The target is a TonB C-terminal domain-containing protein from an unclassified member of the Acidobacteriota, and the sequence used, which may be one domain of it, is: MGGVVGGLPQAPPPPARVVRIGGQLVAPRKVRDVQPVYPDLAVQSRVSAVVILEARVDTRGHVKTVTVLKGHPLFDDAALAAVKQWRYQPLLLNGEPTEFILTVTVLFNLQNR
The binder is an 87-residue minibinder, and its starting sequence is: SSYKDILKELIEEFKEAPPENIRLKRAIVEGMQTVALMYDEENKGGGGGDEDEEELIKFLKQALKETDDIDEIVKRLEKFIEELENS
Every structure and every verdict on binding given here was computed by prediction, not measured in an experiment.

The first design made the swaps L24V/E53Q in the starting binder. It was predicted to bind worse, so the starting design was kept. L24, on the binder's second helix, had rested against the target's L69, and V24 held no steady contact with the target. Valine is shorter than leucine, which probably left it out of reach. E53, on helix 3, touched nothing on the target before or after, but since the two swaps came together, their effects can't be separated.

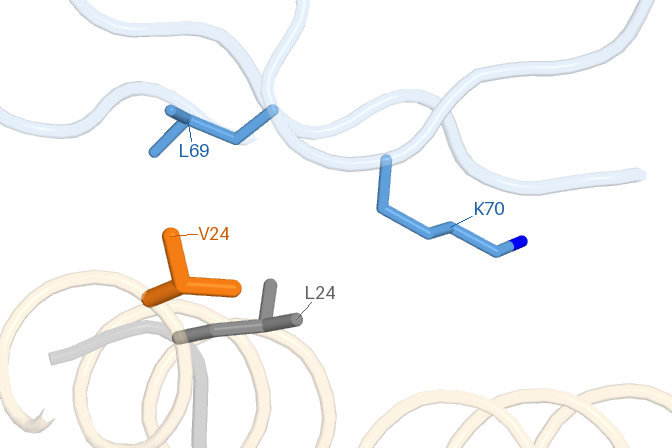
L24V on the binder, with the old side chain in gray, the new one in orange and the target's L69 and K70 in blue. The close-ups each come from a single predicted structure, whose polar contacts are dashed; a bond that most other predictions lack is treated as absent in the text.

The next design made the swaps R23D/L37E, also on helix 2. It was predicted to be strongly deleterious and was dropped. R23 had lain against the target's R20, a like charge, while forming a salt bridge with the target's E54. The model gave no trustworthy placement for the changed binder, so its new contacts can't be read. A likely factor is that D23 would put a negative charge where a positive one had paired with E54. L37 had no steady target contact, and its share in the result is unknown.

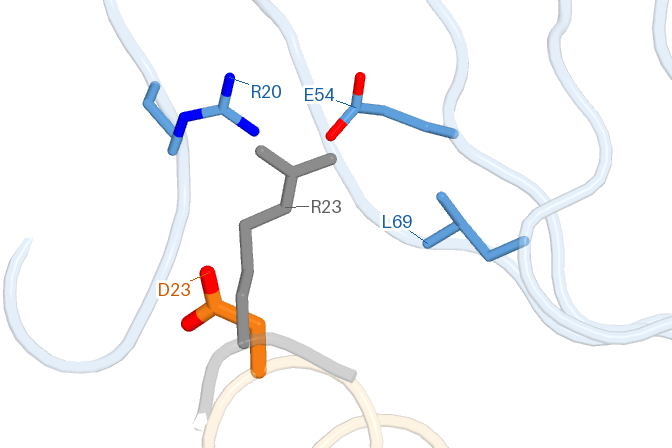
R23D on the binder, shown with the target's R20, E54 and L69.

Then came a single swap on helix 1, I6F. It scored far above the starting design and became the best design so far, so F6 was carried forward. I6 had touched the target's L107 and N109. F6 kept both and added S48, A49 and V50. The larger, flat aromatic ring probably covers more of this mostly nonpolar patch than isoleucine could.

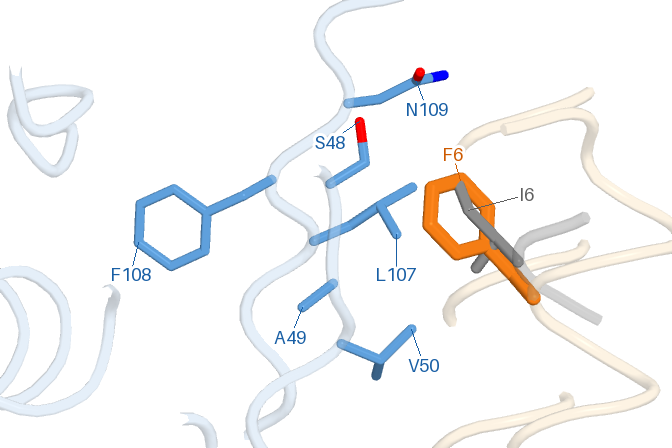
I6F on the binder, shown with the target's S48, A49, V50, L107, F108 and N109.

The same position changed again in F6H/M38Y. This design was predicted to bind worse than the best design so far, and F6 and M38 stayed. H6 gained an H-bond to the target's N109 and still met A49, V50 and L107, but it lost S48. Y38, on helix 2, lay against L107 just as M38 had. Nearby, the binder's E9 lost its contact with K70 and R23 its contact with R20, while L24 moved from L69 to K70. Histidine is aromatic but more polar than phenylalanine, which may suit the nonpolar patch less well, though M38Y could also have contributed.

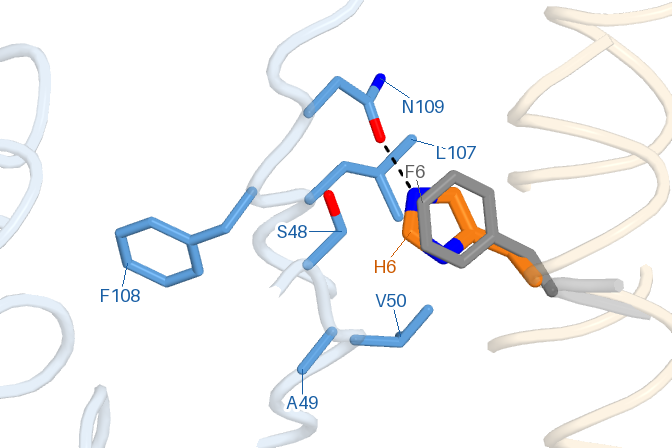
F6H on the binder, shown with the target's S48, A49, V50, L107, F108 and N109.

A27N was next, on helix 2. It scored below the best design so far, and A27 was retained. A27 had touched only the target's T103. N27 reached both L69 and T103 and formed an H-bond to T103, and other binder residues gained contacts too: L10 with I52 and E30 with T103. The contacts alone therefore don't explain the loss. One possibility is that a larger, polar side chain is costly beside L69.

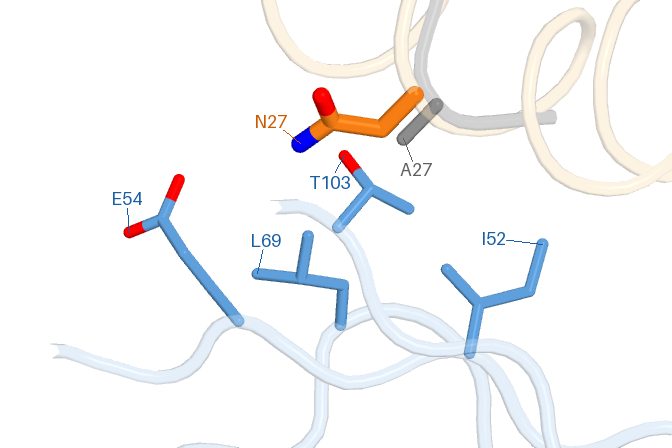
A27N on the binder, shown with the target's I52, E54, L69 and T103.

The following design made the swaps S1H/F6I. It was predicted to bind far worse, and neither was kept. I6 fell back to L107 and N109, giving up S48, A49 and V50. At the binder's first residue, H1 settled against S48 and its backbone formed an H-bond to N109, where S1 had made only marginal contact. Those gains evidently didn't offset the rest, and the smaller, non-aromatic side chain at position 6 is a plausible reason.

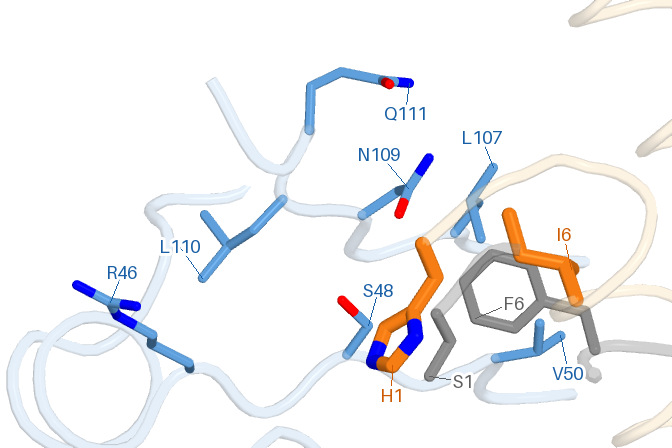
S1H and F6I on the binder, shown with the target's R46, S48, V50, L107, N109, L110 and Q111.

Two more positions on helix 1 changed in L10I/E13R. The prediction was strongly deleterious, and both swaps were discarded. L10 had rested on the target's V50 and E13 on its K70. No reliable placement came out for the new binder. R13 would bring a positive charge towards the positive K70, a likely source of repulsion, but the part played by L10I remains open.

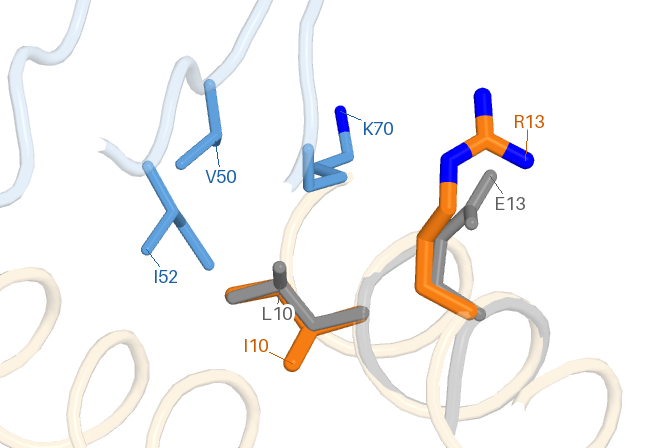
L10I and E13R on the binder, laid onto the earlier design's pose and shown with the target's V50, I52 and K70.

G31S changed one residue in helix 2. It was predicted to bind better and became the best design so far, so S31 was carried forward. Glycine has no side chain beyond a hydrogen, and G31 had only grazed the target's I52 and T105. S31 sat firmly against both and formed an H-bond to T105. A small polar side chain seems to suit this spot beside a threonine.

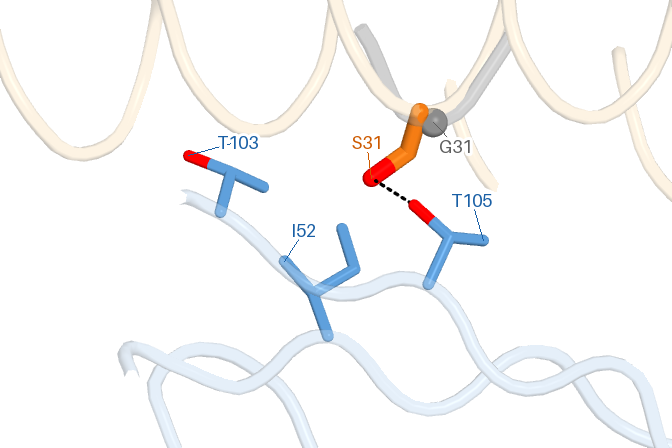
G31S on the binder, shown with the target's I52, T103 and T105.

E13D/S87Q followed. This design scored above the best design so far and replaced it, so both swaps were carried forward. D13 kept the contact with the target's K70 and now formed a salt bridge with it, an attraction between opposite charges that may account for the gain. The side chain of E9, also on the binder's helix 1, gained an H-bond to the backbone of V50. Residue 87, in the loop at the binder's end, had no steady target contact before or after, but its effect wasn't tested separately.

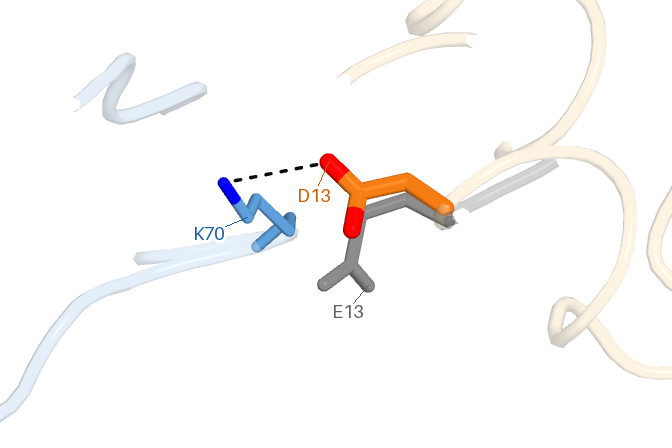
E13D on the binder, shown with the target's K70.

K75D altered the binder's fourth helix. It was predicted to be neutral and wasn't adopted. Neither K75 nor D75 had a steady contact with the target, so even a reversal of charge had little to act on there.

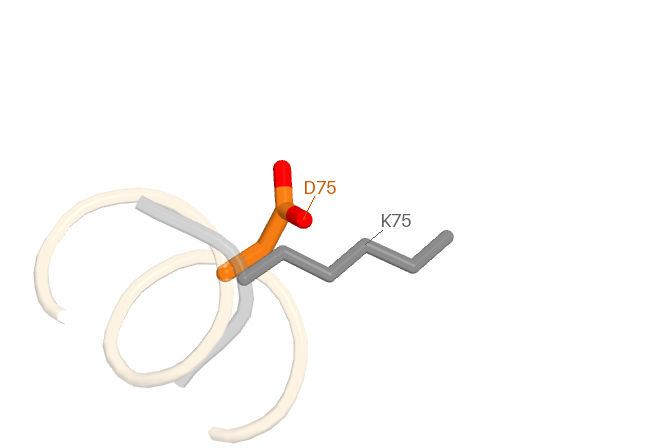
K75D on the binder's helix 4, with no target residue close enough to be drawn.

F6M returned to helix 1. It was predicted to bind far worse, and F6 was retained. M6 still met the target's V50, L107 and N109 but lost S48 and A49. Two neighbouring contacts also went: the H-bond from S1's backbone to N109, and Y3 against L107. Methionine is nonpolar but lacks an aromatic ring, which probably explains the poorer cover.

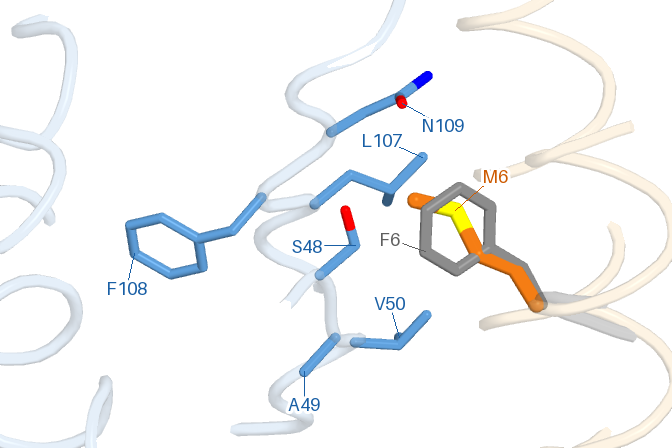
F6M on the binder, shown with the target's S48, A49, V50, L107, F108 and N109.

G45N changed a loop of the binder. It scored about level with the best design so far and was not carried forward. Neither residue had a steady target contact, which fits the lack of effect.

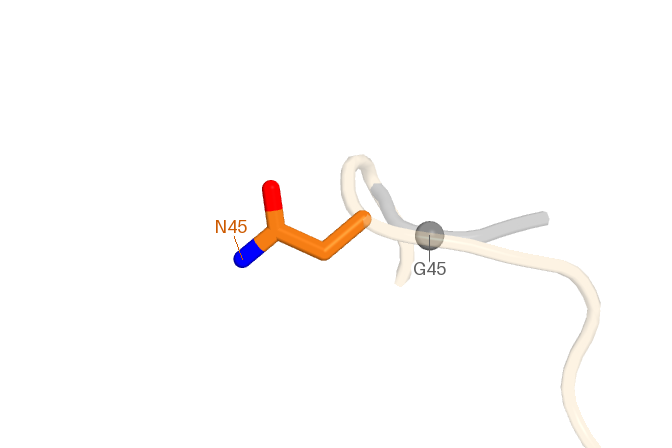
G45N in a loop of the binder, with no target residue close enough to be drawn.

F6L tried leucine on helix 1. It scored far below the best design so far, and F6 stayed. L6 kept the target's S48, A49, L107 and N109 but lost V50. S1's backbone H-bond to N109, Y3's contact with L107 and E9's H-bond to the backbone of V50 all disappeared, while A27 gained T103 and E42 gained Q111. Once more, a nonpolar side chain without a ring seems not to have been enough.

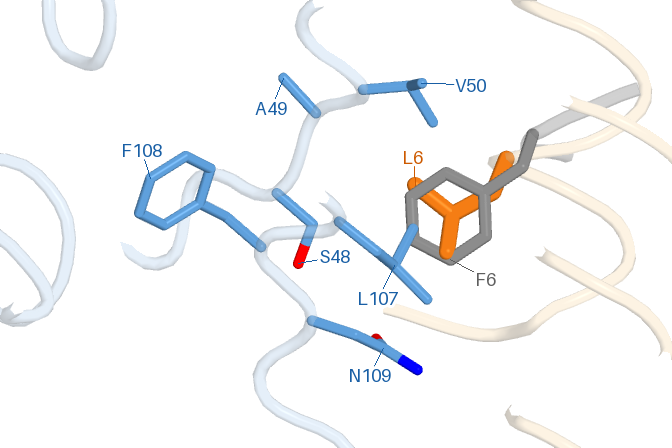
F6L on the binder, shown with the target's S48, A49, V50, L107, F108 and N109.

K75D/E78D changed two residues of helix 4. The pair was predicted to be neutral and was not adopted. None of the old or new side chains held a steady contact with the target, so little change was to be expected.

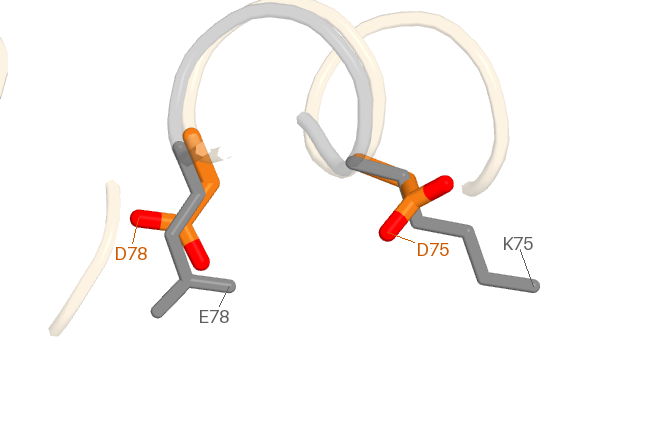
K75D and E78D on the binder's helix 4, with no target residue close enough to be drawn.

Y3Q moved to the start of helix 1. It was predicted to bind worse, and Y3 was kept. Y3 had rested on the target's L107, and Q3 held no steady contact. S1's backbone H-bond to N109 was lost too, although S2 formed one to N109 and V35 came to rest on L107. Glutamine is polar and has no ring, so it is probably a poor partner for a leucine.

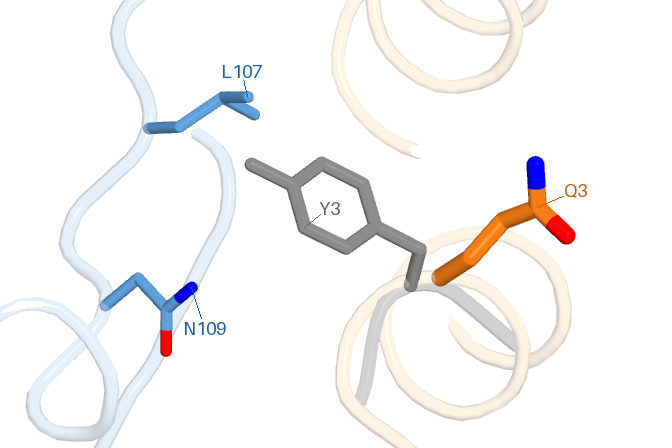
Y3Q on the binder, shown with the target's L107 and N109.

S1A/S31N paired the binder's first residue with one on helix 2. The prediction was strongly deleterious, and both serines stayed. S1 had used its backbone for an H-bond to the target's N109, while S31 had touched I52 and T105 and formed an H-bond to T105. The changed binder had no dependable predicted placement. Alanine keeps the backbone, so S1A has no obvious fault. The larger N31 may have fitted less well, but the pair can't be untangled.

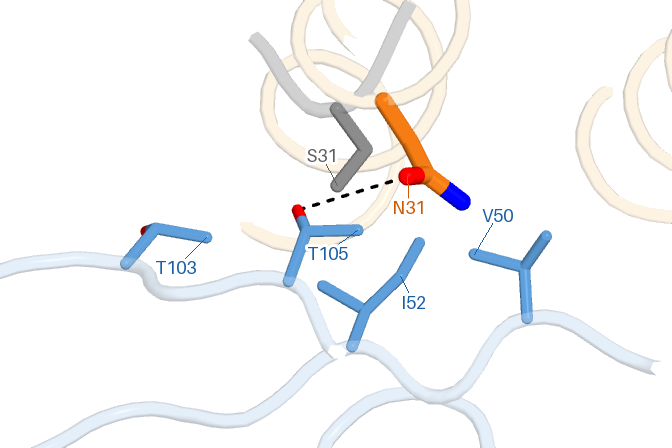
S31N on the binder, shown with the target's V50, I52, T103 and T105.

S2M/L77I came next. It was predicted to bind worse and was set aside. S2 had barely met the target's Q111, whereas M2 lay against both N109 and Q111. V35 also gained L107, but S1's backbone H-bond to N109 and Y3's contact with L107 were lost. The bulkier M2 may have disturbed its neighbours. L77, on helix 4, had no steady target contact in either form.

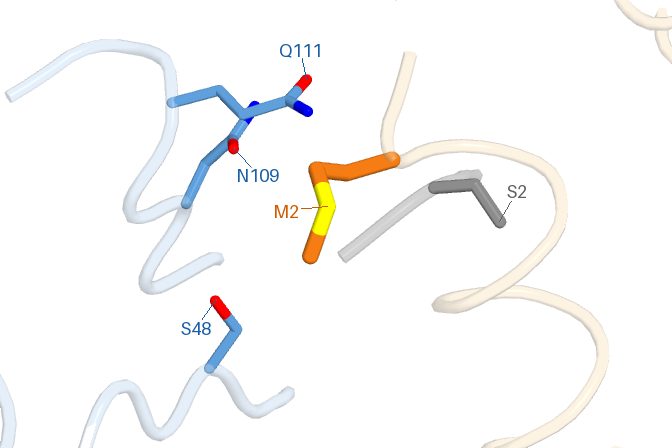
S2M on the binder, shown with the target's S48, N109 and Q111.

The last design made the single swap A27E on helix 2. It was predicted to bind far worse, and A27 stayed. A27 had only skimmed the target's I52, L69 and T103. E27 gained a salt bridge with R20, an H-bond to T103 and contacts with L69 and T103, yet it also brought its negative charge close to that of E54. That repulsion, in a place where a small side chain had sat, may outweigh the gains.

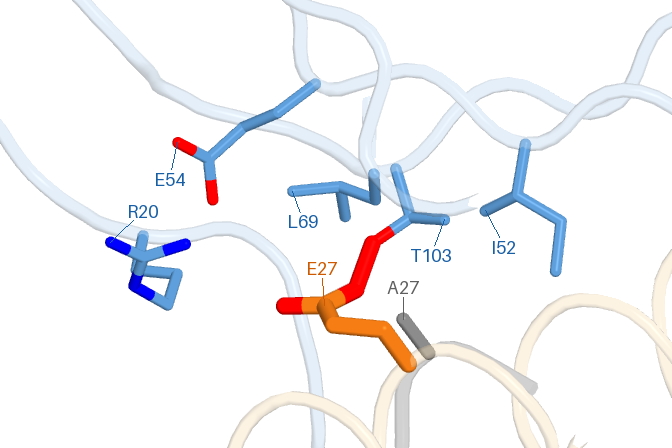
A27E on the binder, shown with the target's R20, I52, E54, L69 and T103.

The best design overall therefore carried I6F, G31S, E13D and S87Q, and was predicted to bind far better than the starting binder. Its sequence is: SSYKDFLKELIEDFKEAPPENIRLKRAIVESMQTVALMYDEENKGGGGGDEDEEELIKFLKQALKETDDIDEIVKRLEKFIEELENQ

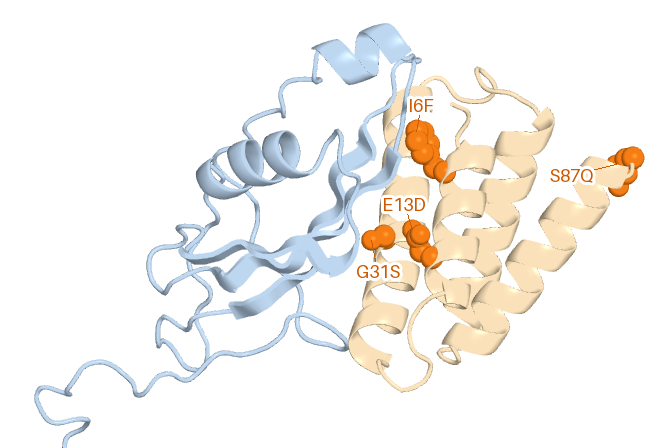
The whole complex, with the target in pale blue, the binder in pale orange and the side chains that differ from the start as orange spheres.

What the predictions favor is a binder that lays its first two helices across the target's strands. Position 6 mattered most clearly. It favored phenylalanine over the patch formed by S48, A49, V50, L107 and N109; leucine and methionine each fell far short alone, and isoleucine and histidine also lost ground, though alongside other swaps. Position 3 favored tyrosine against L107 over glutamine.

Position 13, facing K70, favored a negative charge. Aspartate did well together with S87Q, and arginine did badly together with L10I, so neither effect is fully isolated. Position 31 favored a small polar serine beside I52 and T105 over glycine. Position 27 favored small alanine: both asparagine and glutamate lost ground despite new H-bonds, a reminder that added contacts don't guarantee a better prediction.

Leucine at 24, against L69, and arginine at 23, near R20 and E54, look worth keeping, although their replacements were tested only in pairs. The first residue contributes an H-bond through its backbone, and swaps around it often lost that bond. Positions 45, 75 and 78, away from the target, gave no predicted gain. The things to avoid are a side chain without a ring at 6, a larger polar or charged one at 27 and, more tentatively, a positive charge facing K70.